# Fitting a helical minibinder to an acidic OB-fold surface

How does a protein grip a surface crowded with aspartates and glutamates? Their carboxylates are comfortable in water, and a binder must repay the cost of displacing it. This site, on an OB-fold domain-containing protein from Pseudomonadota bacteria, also presents a tryptophan in a loop.

Target sequence: MNKPFSLTLAAVTLTLLSGTALAATGGFSGPDRTEQVSVSQALELGDDSQVRLTGVITESLGDEKYRFQDDSGSLVVEIDNEDWQGVEATPDTRLILWGEIDKDWNETELDVDRVELAP

Starting 90-residue minibinder: SGEAVRRHLEEELARPGNKVAPAMLERLRDPFTRRFAKLRADFARFERRRRENAGNADPEEARRKAEMLQNEQRELEENFELFRRLLRQQ

Folding the sequences together gives this model.
Amino acid sequence: MNKPFSLTLAAVTLTLLSGTALAATGGFSGPDRTEQVSVSQALELGDDSQVRLTGVITESLGDEKYRFQDDSGSLVVEIDNEDWQGVEATPDTRLILWGEIDKDWNETELDVDRVELAP
Amino acid sequence: SGEAVRRHLEEELARPGNKVAPAMLERLRDPFTRRFAKLRADFARFERRRRENAGNADPEEARRKAEMLQNEQRELEENFELFRRLLRQQ
Repeated sequence: MNKPFSLTLAAVTLTLLSGTALAATGGFSGPDRTEQVSVSQALELGDDSQVRLTGVITESLGDEKYRFQDDSGSLVVEIDNEDWQGVEATPDTRLILWGEIDKDWNETELDVDRVELAP
Repeated sequence: SGEAVRRHLEEELARPGNKVAPAMLERLRDPFTRRFAKLRADFARFERRRRENAGNADPEEARRKAEMLQNEQRELEENFELFRRLLRQQ
């Protein structure tokens, strides 16, 4: 009896209903692409900021997380396997990542929704 | 990360009788709201992709992703319970 993640999600949702505002979760993506920013600039941005980064992935951290690096620093990024869409990368492969800044408890990660090879 | 927040909550819980400033409680609380919302969205996306790819999905990849999301849920719920214990201490 694989009770699906739907039941688990319902339990999580009930917990969150004592909290706040989910009113803006659906459909929010910036109308324009954010200009290219560096990792160091991305780390200074607020939660939910939409960004575009260019650099390399130097290491897989497991669980769809990776260490991404440019000349200014490094950042943990999360890329669903499905969002790779056939792009293959080594630490020498320059990539463009689009995603959303995810800050929690003074830690910053990028939640990636699009990956492309850099020209 | 979940480890950093767990450590912080355990440190605060180890000091019974100390009041945590209301602003600190808000800073601890707000990320839980966002993390639960994101986790809910991740589960919804996983379910939608499974339905859209029925019959074509790699079952091992689907099981791996499901397990990953379940582990994230368990960790978040455990940390939230620590936060609730801290609130009861106040």

None of these binders has been made or tested; their structures and binding effects are predictions. Each design mutates the current lead, initially the starting binder, and is compared with it.

## Design 1: E61A and R64M

In helix 3, binder E61 hydrogen-bonds to target N81 but lies near acidic E64 and E82; binder R64 has no steady partner. Are E61A and R64M expected to increase affinity?

Result: No, a decrease is expected. The model cannot place the binder reliably; losing the hydrogen bond may outweigh any relief from repulsion.

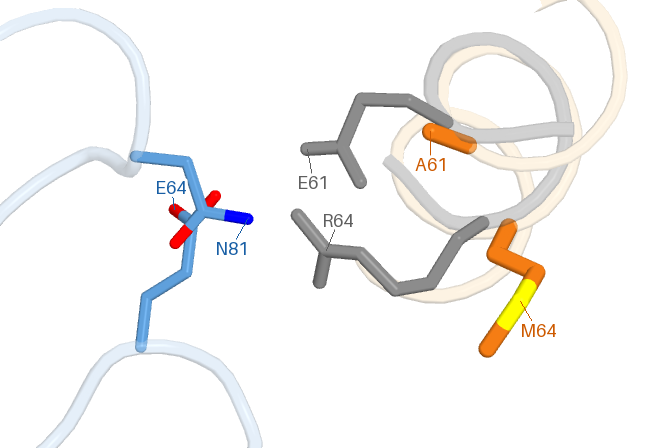
E61A and R64M on the earlier pose near target E64 and N81, with old side chains gray, new ones orange and target residues blue. Here and below, any dashes link polar atoms that lie close in one sampled model; the discussion ignores those that don't recur across predictions.

## Design 2: R40L and K65L

R40 in helix 2 grazes target T13, while K65 in helix 3 forms salt bridges with target E64 and D80. What do R40L and K65L do to affinity?

Result: They sharply lower predicted affinity, leaving the pose uncertain. Leucine cannot pair with carboxylates, making K65L the likelier cause.

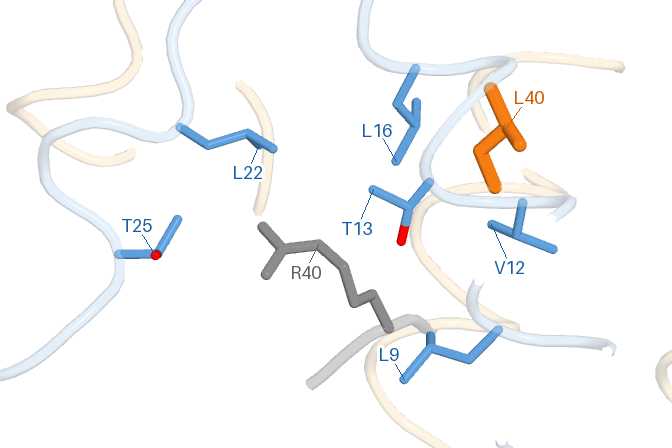
R40L near target V12, T13 and L16.

## Design 3: D42K and N53R

In helix 2, D42 sits near the like-charged target E78, and binder N53 has no lasting contact. Should D42K and N53R enhance or reduce affinity?

Result: They are expected to enhance it greatly, and this becomes the current lead. K42 pairs with target E78, R53 with target E82 and, as the binder shifts, K38 with target E100. Turning repulsion into attraction probably helps, though neither mutation can take sole credit.

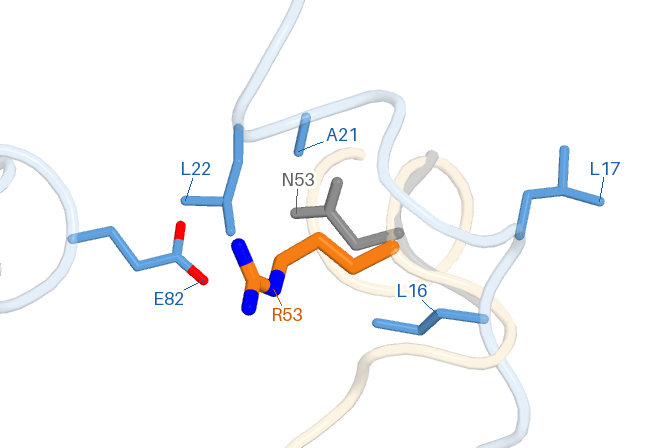
N53R near target L17, A21 and E82.

## Design 4: R40M and N56M

R40 now rests against target F5; N56, in a binder loop, has no steady partner. What is the predicted effect of R40M and N56M on binding?

Result: Negative, strongly so. M40 meets target A10 and the binder moves, losing some contacts with target W105 and E64, which may explain the drop.

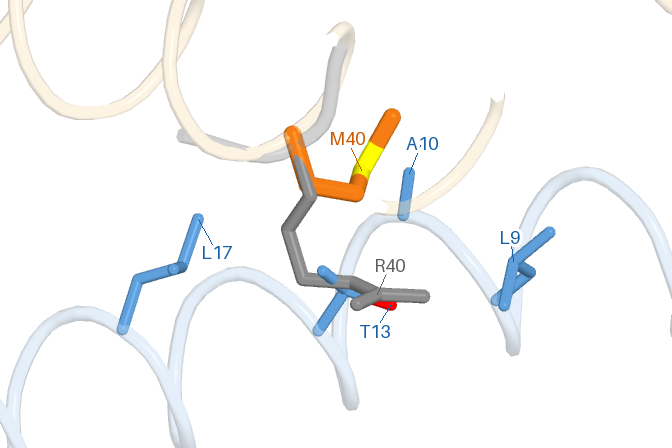
R40M near target L9, A10 and T13.

## Design 5: A54G and M68F

Binder loop residue A54 makes no lasting contact, while M68 in helix 3 lies against target D63 and E64. Are A54G and M68F expected to increase affinity?

Result: No, a large decrease is expected, with no dependable pose. The rigid ring may fit poorly, or glycine may loosen the loop.

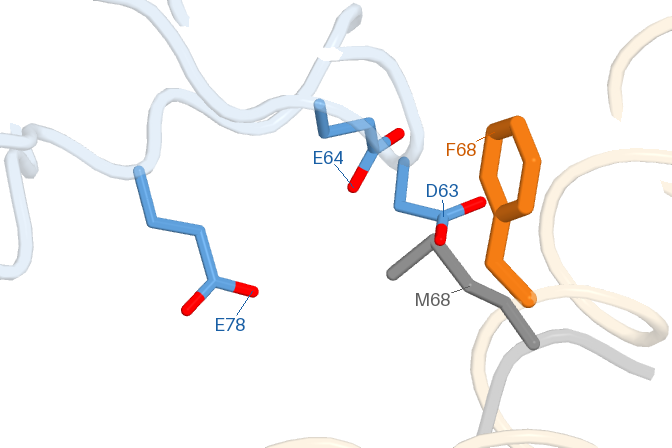
M68F near target D63, E64 and E78.

## Design 6: F43I and R50E

In helix 2, F43 touches target L7, and binder R50 has no regular partner. What do F43I and R50E do to affinity?

Result: Predicted affinity holds steady, and the current lead stays. I43 settles against target L9, apparently trading one hydrophobic contact for another.

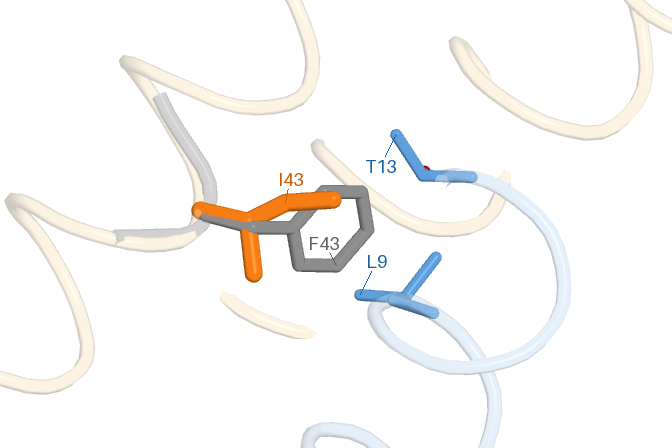
F43I near target L9 and T13.

## Design 7: R53V and A62W

R53 pairs with target E82; A62 in helix 3 lacks a steady contact. Should R53V and A62W enhance or reduce affinity?

Result: They are expected to reduce it greatly, and placement becomes unreliable. The lost salt bridge, valine's low helix propensity or tryptophan's bulk could be responsible.

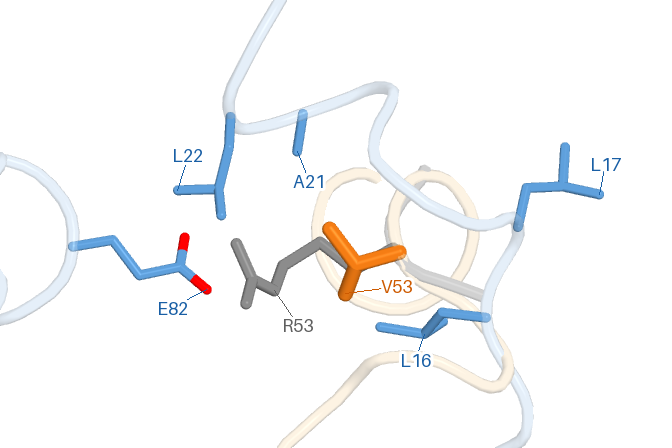
R53V near target L17, A21 and E82.

## Design 8: R63E and F80R

Neither R63 nor F80, both in helix 3, consistently touches the target. How are R63E and F80R predicted to affect binding?

Result: Negatively, by a wide margin. Neither gains a partner, and the shifted binder loses a hydrogen bond to target W105 and its bridge to target E100. Direct contacts do not explain this.

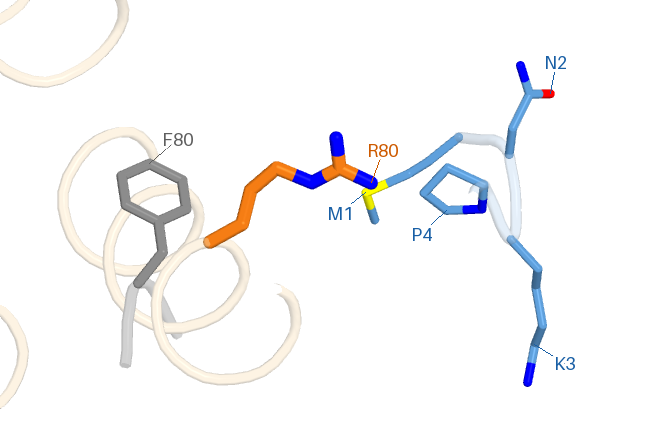
F80R near target residues M1 to P4.

## Design 9: A54N and E77T

Binder A54 has no steady partner, and E77 in helix 3 only brushes target L7. Are A54N and E77T expected to increase affinity?

Result: No, little change is expected, and neither is kept. Neither new residue engages the target. Binder K38 loses target E100, suggesting that this bridge is dispensable.

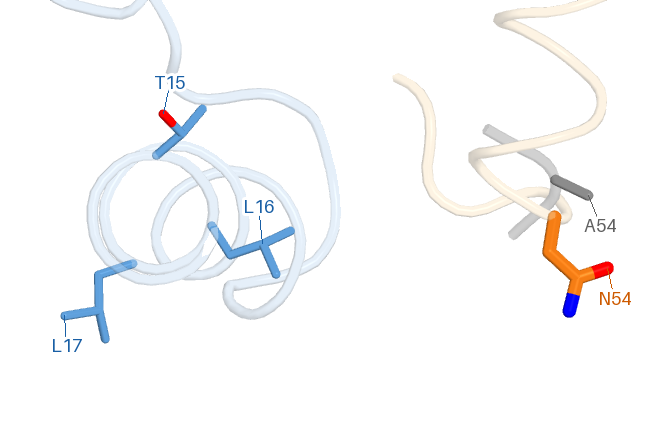
A54N near target T15, L16 and L17.

## Design 10: R50Y and Q73M

Binder R50 lacks a lasting contact, while Q73 in helix 3 leans on target L7. What do R50Y and Q73M do to affinity?

Result: They lower predicted affinity. The pose shifts and neither replacement holds a contact, so the lost packing may matter.

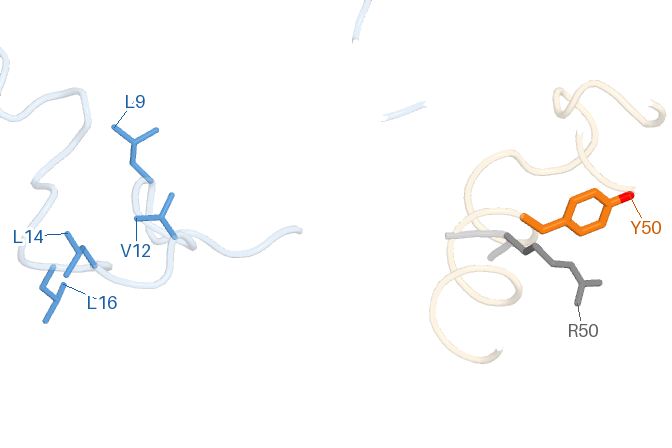
R50Y near target L9, V12 and L14.

## Design 11: R53N and F80A

R53 bridges to target E82, whereas binder F80 has no steady partner. Should R53N and F80A enhance or reduce affinity?

Result: A large reduction is expected, with no trustworthy pose. Losing the bridge may hurt, but F80 also changes in design 8 and might support the binder's fold.

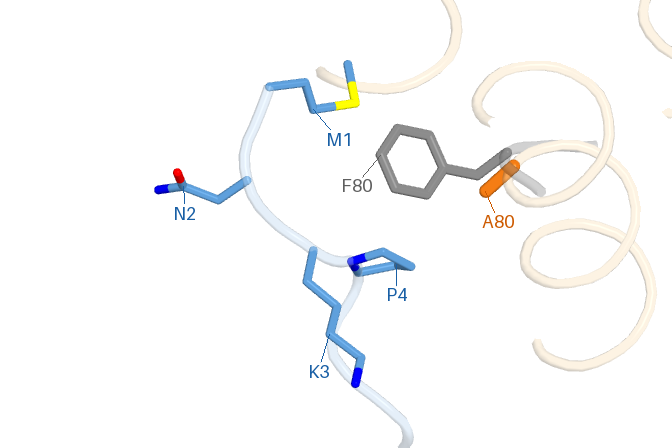
F80A near target residues M1 to P4.

## Design 12: P31Y and R45K

In helix 2, P31 rests on target W105, and binder R45 pairs with target D80. What is the predicted effect of P31Y and R45K on binding?

Result: Positive, strongly so, making this the current lead. Y31 packs against target D104 and W105 and hydrogen-bonds to the former; binder K45 bridges target D80 and D83. Binder H8 and M24 reach the tryptophan as F32 leaves it. Better enclosure of that ring and the extra charge pair probably contribute.

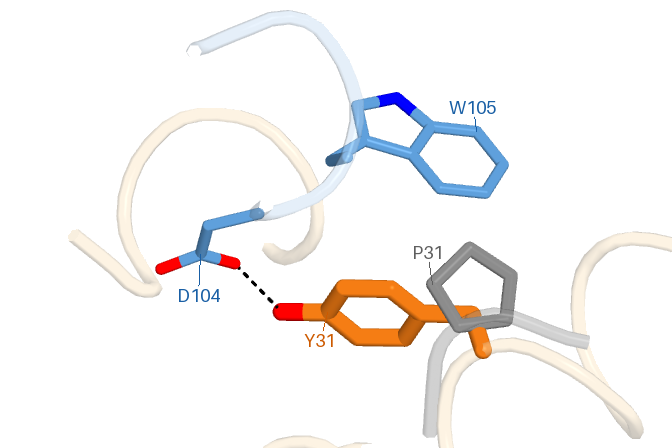
P31Y near target D104 and W105.

## Design 13: R64P and K65F

Binder R64 now pairs with target E64, and binder K65 with target E64 and D80. Are R64P and K65F expected to increase affinity?

Result: No, a steep decrease is expected, and the pose is unresolved. Both positive charges disappear, and proline probably disrupts helix 3.

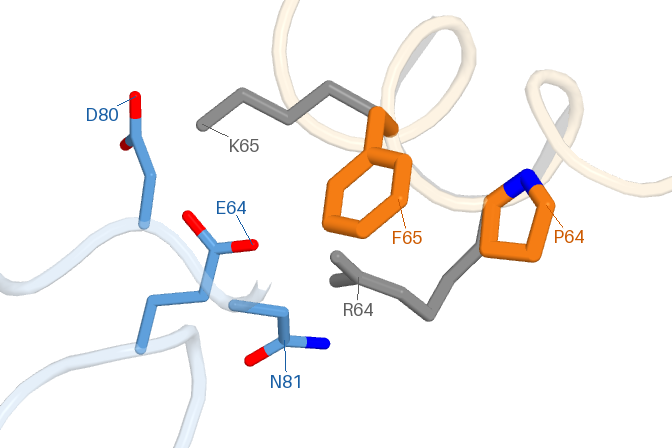
R64P and K65F near target E64, D80 and N81.

## Design 14: S1N and R35E

The binder's N-terminal S1 makes backbone hydrogen bonds with target D104 and E107. R35 in helix 2 bridges target D102 and D104 and hydrogen-bonds to the target K103 backbone. What do S1N and R35E do to affinity?

Result: They lower predicted affinity. N1 only skims the serine's partners, E35 faces two acids, and Y31 loses target D104. Repulsion is a likely contributor.

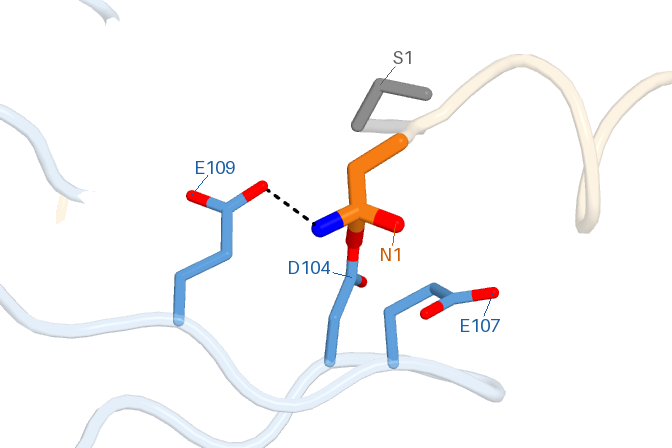
S1N near target D104, E107 and E109.

## Design 15: K38Y and R49K

In helix 2, K38 pairs with target D47, D48 and D102, and binder R49 with target D80, E82 and D83. Should K38Y and R49K enhance or reduce affinity?

Result: They are expected to reduce it. K49 keeps its bridges, but K45 loses its own. Y38 hydrogen-bonds to target D102 and D111, probably a poor substitute for charge pairing.

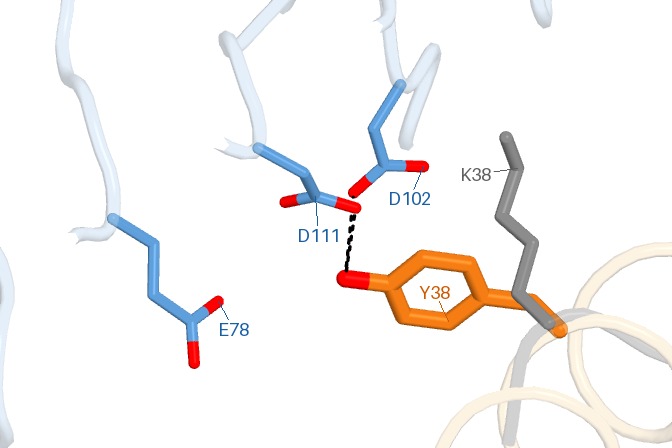
K38Y near target E78, D102 and D111.

## Design 16: R53N and M68R

R53 pairs with target E82, and binder M68 lies against target D63 and E64. What is the predicted effect of R53N and M68R on binding?

Result: Neutral, so the current lead stays. R68 bridges target D63 and E64, while binder N53 only grazes its partner and binder K42 and R64 lose their bridges. Gains and losses may cancel.

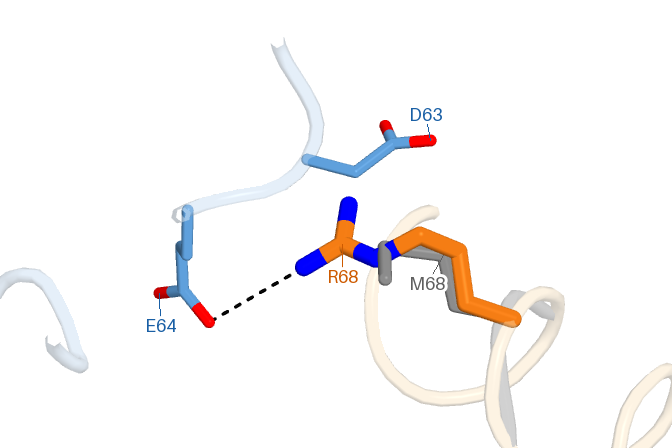
M68R near target D63 and E64.

## Design 17: Y31M and R35H

Y31 contacts target D104 and W105, while binder R35 holds target D102, K103 and D104. Are Y31M and R35H expected to increase affinity?

Result: No, a large decrease is expected. M31 still touches target W105, and binder H35 touches target D104, but the hydrogen bonds and salt bridges vanish. Packing alone seems insufficient.

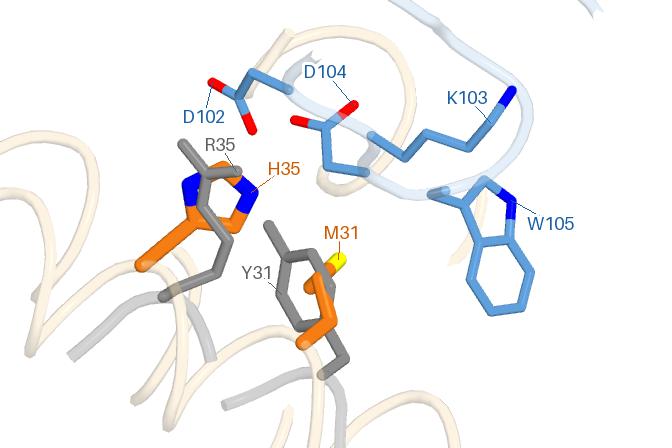
Y31M and R35H near target residues D102 to W105.

## Design 18: A4V and R35F

A4 in helix 1 brushes target W105, N106 and E107; binder R35 bridges target D102 and D104. What do A4V and R35F do to affinity?

Result: They lower predicted affinity. V4 meets target W105 as binder H8 leaves it, and F35 lies against target D104. This packing probably cannot repay the lost salt bridges.

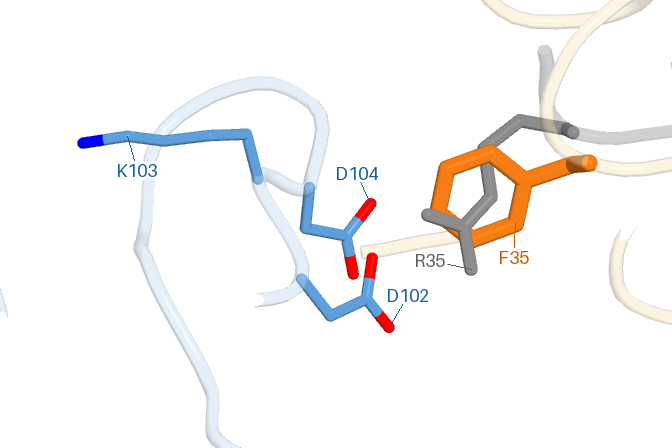
R35F near target D102, K103 and D104.

## What this target wants

Design 12 ranks best, far above the start in predicted binding, and carries P31Y, D42K, R45K and N53R.

Its sequence: SGEAVRRHLEEELARPGNKVAPAMLERLRDYFTRRFAKLRAKFAKFERRRRERAGNADPEEARRKAEMLQNEQRELEENFELFRRLLRQQ

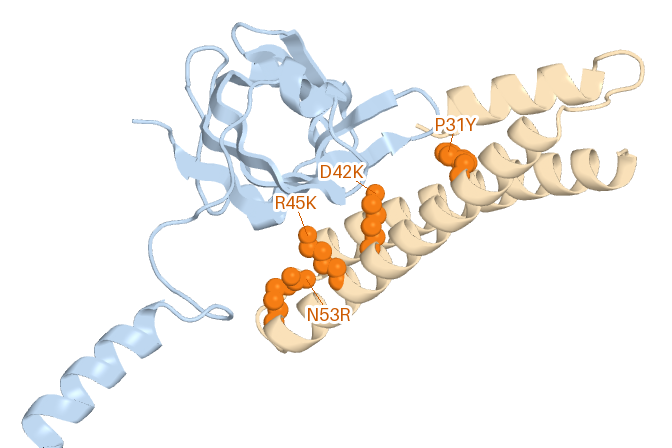
The final complex, with the target pale blue, the binder pale orange and side chains that differ from the start as orange spheres.

The predictions favor a stripe of lysines and arginines along helix 2, at positions 34, 35, 38, 42, 45, 49 and 53, facing the target's carboxylates. Binder R64 and K65 extend this pairing to helix 3. Position 68 accommodates flexible methionine, or arginine when paired with R53N.

They also favor surrounding target W105 with binder V5, H8, M24, R27, L28 and Y31, whose tyrosine offers both a ring for packing and a hydrogen bond to target D104.

Because the mutations come in pairs, individual roles remain inferences. Still, the predictions argue against placing acids opposite acids, removing the positive charge at 35, 38 or 65, or putting proline in helix 3. They also advise care with binder R40 and F80, which offer little direct contact, although every design replacing either ranks far lower.